The surface this nanobody covers on aminopyrimidine aminohydrolase, an enzyme from Alphaproteobacteria, is mostly helical, with acidic side chains lying beside nonpolar ones. All structures and binding outcomes here come from computer modelling, and none has been measured in an experiment.

Target sequence: MTFEEHRDTNPEARFTDWLRDGAEPHWTRMTTHRFAHELGAGTLGDAVAARYLVQDYAFVNSFVALLGYAIAYAPSMPSKRQFAQFAAAVTADENDFFLRSFRELAVPEPVWKTPELGPVTRDFIDLLQSAGRSGSYAQALSVLCAAEWSYLTWAKACPPERPRQFWLSEWIELHAIPPFEAFVTWLREETDRVGASVDDETRRVMAANFRRMMELEEAFFDAAYE

Starting nanobody: QVQLQESGGGLVQAGGSLRLSCAASGHGFRFLTIGWFRQAPGKEREFVGAINYNGISTSYADSVKDRFTISRDNAKNTVYLEMNNLKPEDTAVYYCAAIWMSGGGYLDEGEADYWGQGTQVTVSS

The two are predicted to dock like this:
């Protein structure tokens, strides 16, 4: 179903709602995954958390590179500022979170500095690199929107009583505090705006990227238990 | 929905010490930079000092440097202002204020996201 066909029966539909609908069931499976439930409840085992965090940290460099491409492609200084501010948070606050978490979970330095990449992690990196190198703001947006909106979604669904372990509670808060929510709100609006202005082929690529991101996000949580 | 509540104010003799507490309720204390402002009668509210969300960077107004110390306890969601060698000119209502994630260990009054109700400190001569 094309976006235009979807709007025929849903005239108020946002482009990002159409992207999410096309990514089912992976969107729902990811945003309600046992990983998110156990993380929010404080029952996620240390070994599962450590495996997840090592693999997640392994692609942070590629994710920051994608933000760099988004800055380059963004059509205005206000749009560039959004990505630049988020990149500053990722390279400082989120990076600090990983390093402190590895120390507390007793993850040896070689394990997180030179990790063995899982197959899901490699596929993630490939998609980030492809979207970033595409020359397309629309492709960069489709990948970023999937990643950050799905993370906001599961983090906001966590219980208000936070886990005592900071490597669980801070991960929730990094994806739920007002600055992150504001960024995701803006990111959805920007993706809606671009989706309305591009041709159908570009919309299909955005949808394929968004769906693939959601498949990988679900699989990434699964992989933490293997 | 962060709420800030100051406590620990009161009357103290010049040269004395007092510790103020700023307790935060709600989520995300770990990512709040928290600072103190004070307002004496008839004067503009002025910056006293701040501690950034990671607990490393602090800043202080020149008038209180070396006498006041800010610290934070993330387990109790509380920031402390330890005031030593108090002077009558330190008499003011002390307010805590917070901003999300700000770097540098300082806090601009106009950029604060949350404010407490204030606690009175009176230093007798």

Numbering runs sequentially along each chain, with no antibody scheme. In the binder's CDR1, H27 hydrogen-bonds to the backbone of target P160, and the G28 backbone to target E173. Binder R30 forms salt bridges with target D96 and E170, close to the like-charged R100, while binder F31 rests against target E170, E173, L174 and I177. From CDR2, Y53 hydrogen-bonds to target D93. In CDR3, W100 covers target I177, P178 and P179, and M101 touches target D93 and I177. Every substitution is made in the binder, on the current lead, which at first is this starting design.

What does Y53->M do in CDR2?

Prediction: Binding is essentially unchanged, and the starting design remains the lead. Methionine still lies against target D93 but gives up tyrosine's hydrogen bond, which suggests that this bond contributes little.

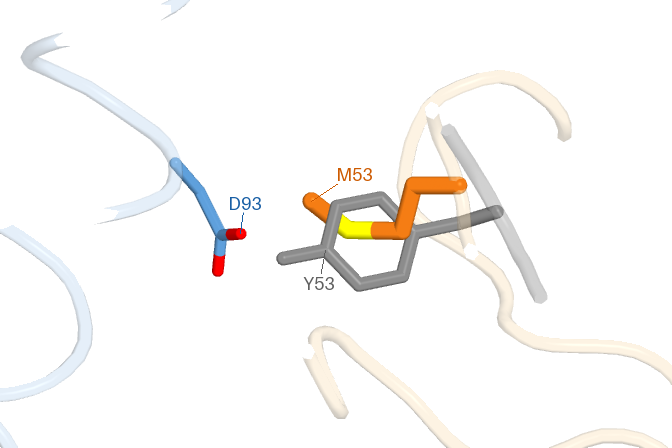
Y53->M beside target D93, with the old side chain gray, the new one orange and target residues blue. Each close-up shows one of several predicted models, with close polar atoms joined by dashes; the text goes by what most predictions agree on, which may be fewer bonds.

How does the binder fare with F31->I in CDR1 and Y53->K in CDR2?

Prediction: It ranks far lower. The model cannot place it reliably, so there are no new contacts to read. Isoleucine may fit poorly where the flat ring meets target L174 and I177, but the lysine could equally be responsible.

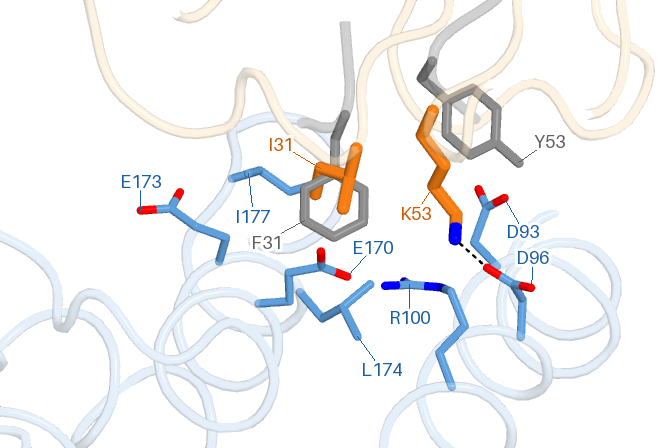
F31->I and Y53->K with target D93, E170, E173, L174 and I177.

What if the same positions take F31->L and Y53->P?

Prediction: This design ranks worse, again without a trustworthy pose. Leucine keeps position 31 nonpolar but changes its shape, and proline constrains the CDR2 backbone while removing the hydrogen bond to target D93. Either could matter.

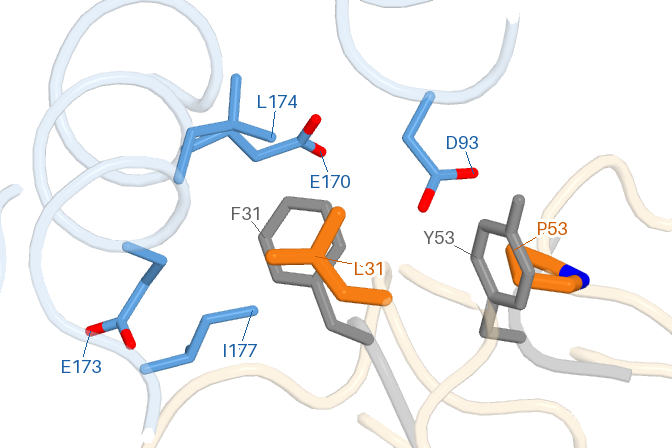
F31->L and Y53->P near target D93, E173, L174 and I177.

What follows from M101->N in CDR3?

Prediction: Binding is improved, and this design becomes the current lead. Methionine lay against target D93 and I177, whereas asparagine hydrogen-bonds to D93. A small amide probably suits that carboxylate better than a nonpolar chain does. Elsewhere, binder F31 gains contact with D93, Y53 loses its hydrogen bond to it, and H27 stops leaning on target P160.

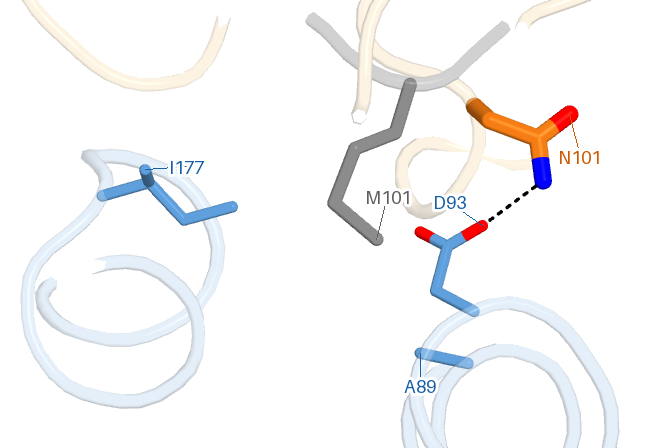
M101->N among target A89, D93 and I177.

With N101 in place, what comes of G28->A in CDR1 together with Y53->R?

Prediction: The pair is strongly damaging, and no dependable pose emerges. G28 only grazes target E173 and I177, but glycine allows backbone shapes that alanine disfavors. Arginine might seem a natural partner for target D93, yet its effect cannot be separated from the alanine's.

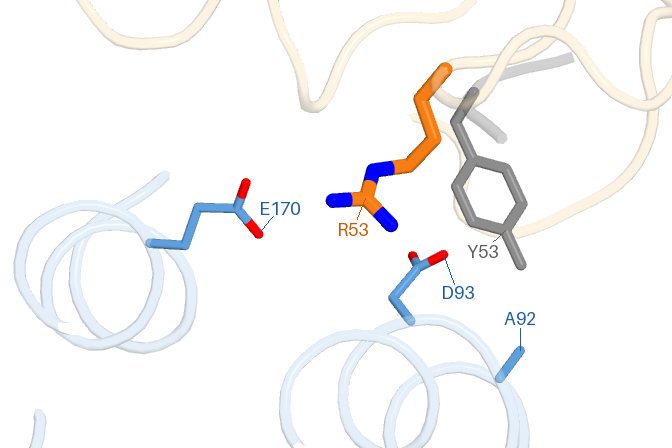
Y53->R with target A92, D93 and E170.

How do N54->F in CDR2 and S102->F in CDR3 affect the ranking?

Prediction: The design ranks higher and takes over as the current lead. N54 had no lasting contact, while F54 lies on target A92 and D96. S102 only brushed the surface, while F102 settles against target F86, A89, P179 and F180, a nonpolar patch well suited to an aromatic ring. Binder Y53 also gains a hydrogen bond to the backbone of target D93, and F31 leaves target I177. Added burial plausibly explains the gain, though neither ring can be credited alone.

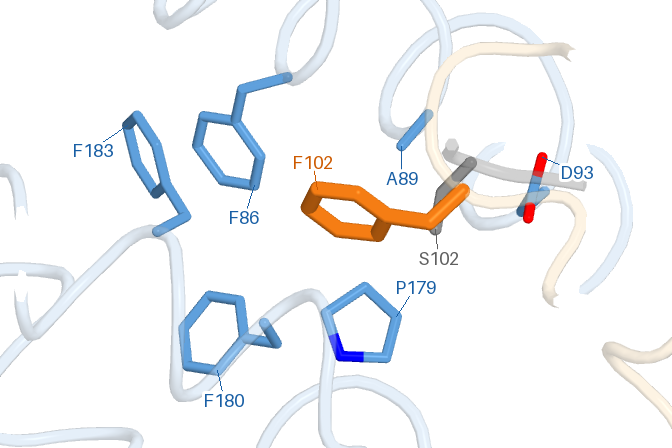
S102->F with target F86, A89, D93, P179, F180 and F183.

Now carrying F54 and F102, how does the binder respond to H27->Y and F31->K in CDR1, plus G103->S in CDR3?

Prediction: Its predicted affinity is much lower, and its placement is uncertain. Tyrosine enlarges the residue that bonds to target P160, lysine puts a charge where a ring met target L174, and serine adds a side chain near target Q85, A88 and A89. Any of these could disturb the fit.

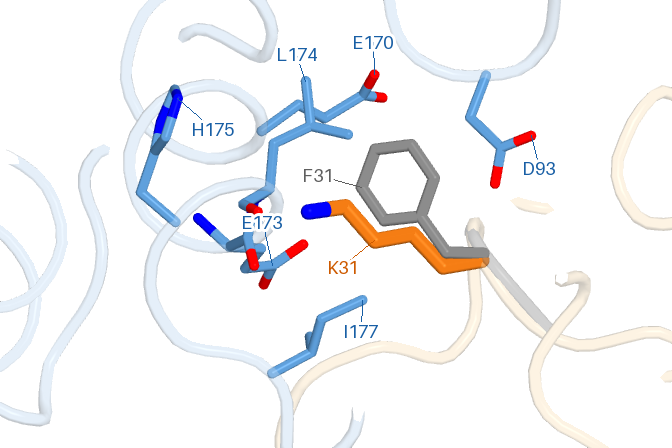
F31->K, laid onto the earlier design's pose, near target E170, E173, L174 and I177.

What happens with Y114->K alone, toward the end of CDR3?

Prediction: The design ranks far worse. Tyrosine only skims target P178, and lysine makes no persistent contact, so the contacts do not explain a drop this large. The tyrosine may help hold CDR3 in shape.

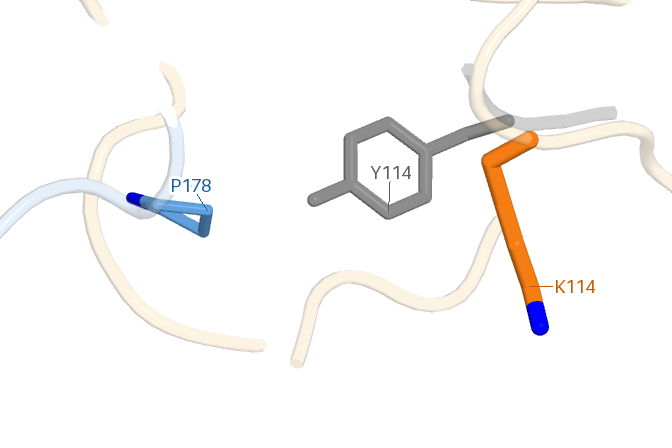
Y114->K beside target P178.

Where do F31->T and F54->Y leave the binder?

Prediction: Binding is greatly reduced in the model, which finds no reliable pose. Threonine offers much less surface to target E170, E173 and L174, and tyrosine adds a hydroxyl to the ring lying on target A92 and D96. The second change looks milder, but this design cannot apportion the loss.

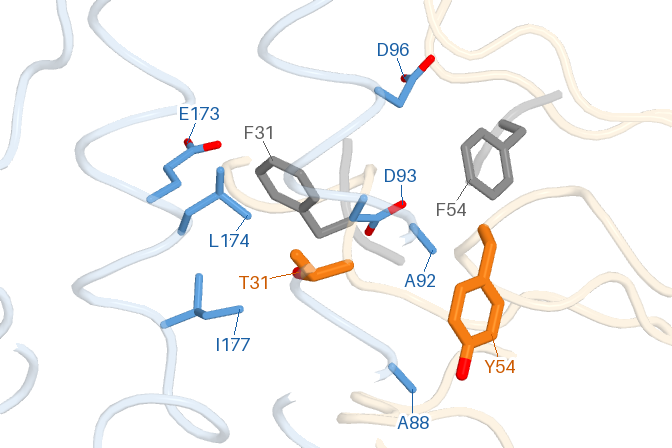
F31->T and F54->Y with target A92, D96, E173, L174 and I177.

What is the effect of combining Y53->N, F102->W and Y114->W?

Prediction: Together they rank far lower. N53 keeps a hydrogen bond to target D93 but loses the backbone bond and the packing. W102 touches the same target residues as F102, and W114 loses the faint contact with target P178. Binder R30 now presses against the like-charged target R100, and F54 reaches target D93. Crowding or charge repulsion may contribute, but the contacts single out no cause.

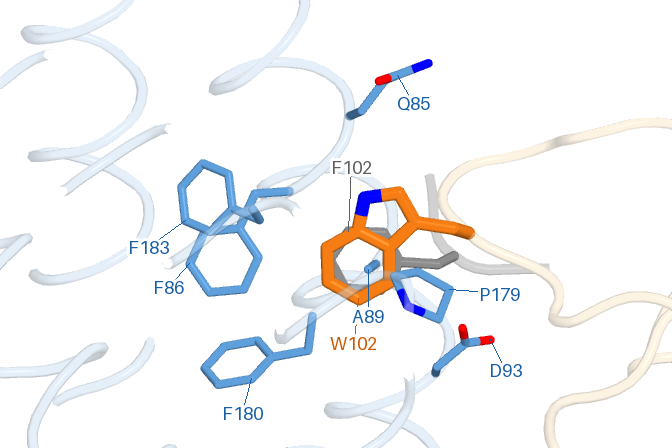
F102->W with target Q85, F86, A89, P179 and F180.

What about F102->I on its own?

Prediction: Predicted affinity is much lower. Isoleucine keeps target A89 and P179 and picks up I177, as binder F31 also does, but it no longer reaches target F86 or F180. Since this is the only substitution, it suggests that being nonpolar is not enough here: the side chain needs the reach and flat face to meet those aromatic rings.

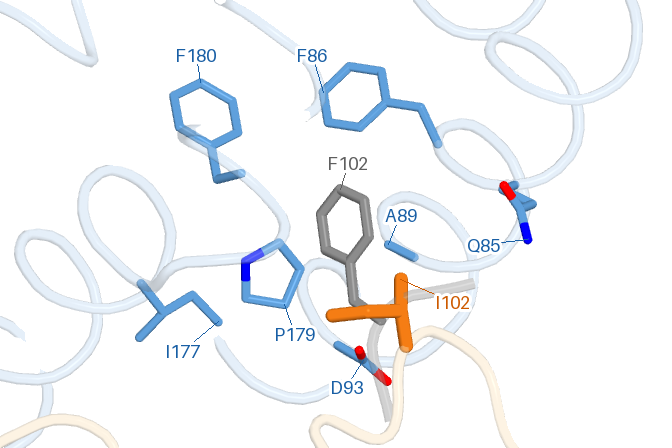
F102->I among target F86, A89, I177, P179 and F180.

How does a design with F31->K, Y53->K and G103->L compare?

Prediction: It ranks far worse, with no credible pose. The lysines replace rings that rested on target E170, E173, L174 and D93, and leucine adds bulk close to target A88 and A89. In this combination, at least, offering positive charge to an acidic surface does not pay.

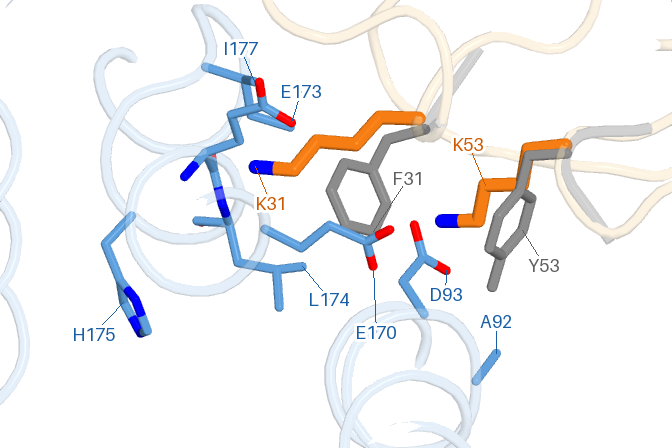
F31->K and Y53->K, laid onto the earlier design's pose, with target D93, E170, E173 and L174.

What does H27->A do when paired with Y53->R?

Prediction: The combination is highly damaging. Alanine loses the hydrogen bond to target P160 and scarcely reaches R162 and E173. Arginine trades tyrosine's hydrogen bonds for a salt bridge with target D93, and binder F31 and F102 gain contact with target I177. The new salt bridge does not rescue the design, and the lost CDR1 anchor is a plausible but unproven cause.

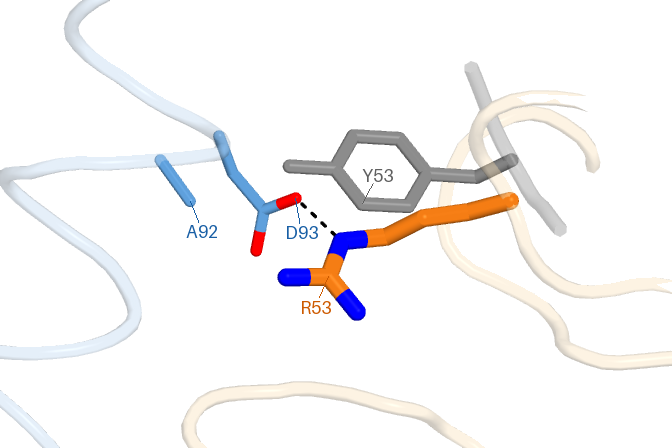
Y53->R beside target A92 and D93.

And what of H27->N, Y53->A and, in CDR3, G105->A?

Prediction: This design ranks better and becomes the current lead. Asparagine preserves the hydrogen bond to the target P160 backbone and the contacts with R162 and E173. A53 lets go of target D93, which binder F54 now touches, and the G28 backbone loses its bond to target E173. Position 105 has no stable contact before or after. The smaller residue at 53 may give F54 room, but the contacts do not show which substitution helps.

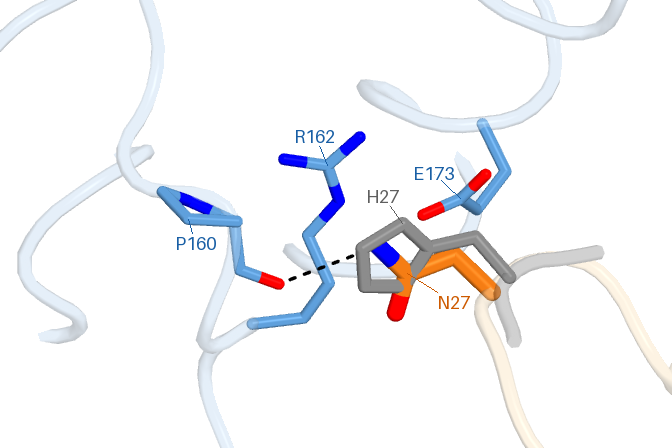
H27->N with target P160, R162 and E173.

That design is the best overall. It carries H27->N, Y53->A, N54->F, M101->N, S102->F and G105->A, ranks far higher than the start, and has a confidently modelled interface.

Final nanobody: QVQLQESGGGLVQAGGSLRLSCAASGNGFRFLTIGWFRQAPGKEREFVGAINAFGISTSYADSVKDRFTISRDNAKNTVYLEMNNLKPEDTAVYYCAAIWNFGGAYLDEGEADYWGQGTQVTVSS

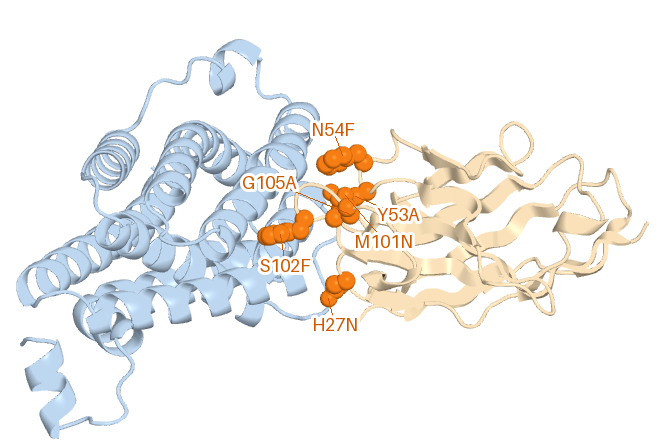
The whole final complex, with the target pale blue, the binder pale orange and side chains that differ from the start as orange spheres.

What, then, does this target want from a binder? The predictions favor aromatic packing supported by small, neutral hydrogen-bond donors. The clearest cases are binder F102, against target F86, A89, P179 and F180, and binder N101, which bonds to target D93 alongside the G103 backbone. They also favor F54 over target A92, D93 and D96, and asparagine or histidine at 27 to reach the target P160 backbone. Binder W100 on target I177, P178 and P179, and R30 paired with target E170, complete the interface but are never varied. Position 53 needs no direct contact and can be small.

The predictions argue against isoleucine at 102 and lysine at 114. They also favor keeping F31 on target E170, E173 and L174, keeping glycine at 28 and 103, and avoiding lysine or arginine at 53, although that evidence comes entirely from designs with several substitutions at once.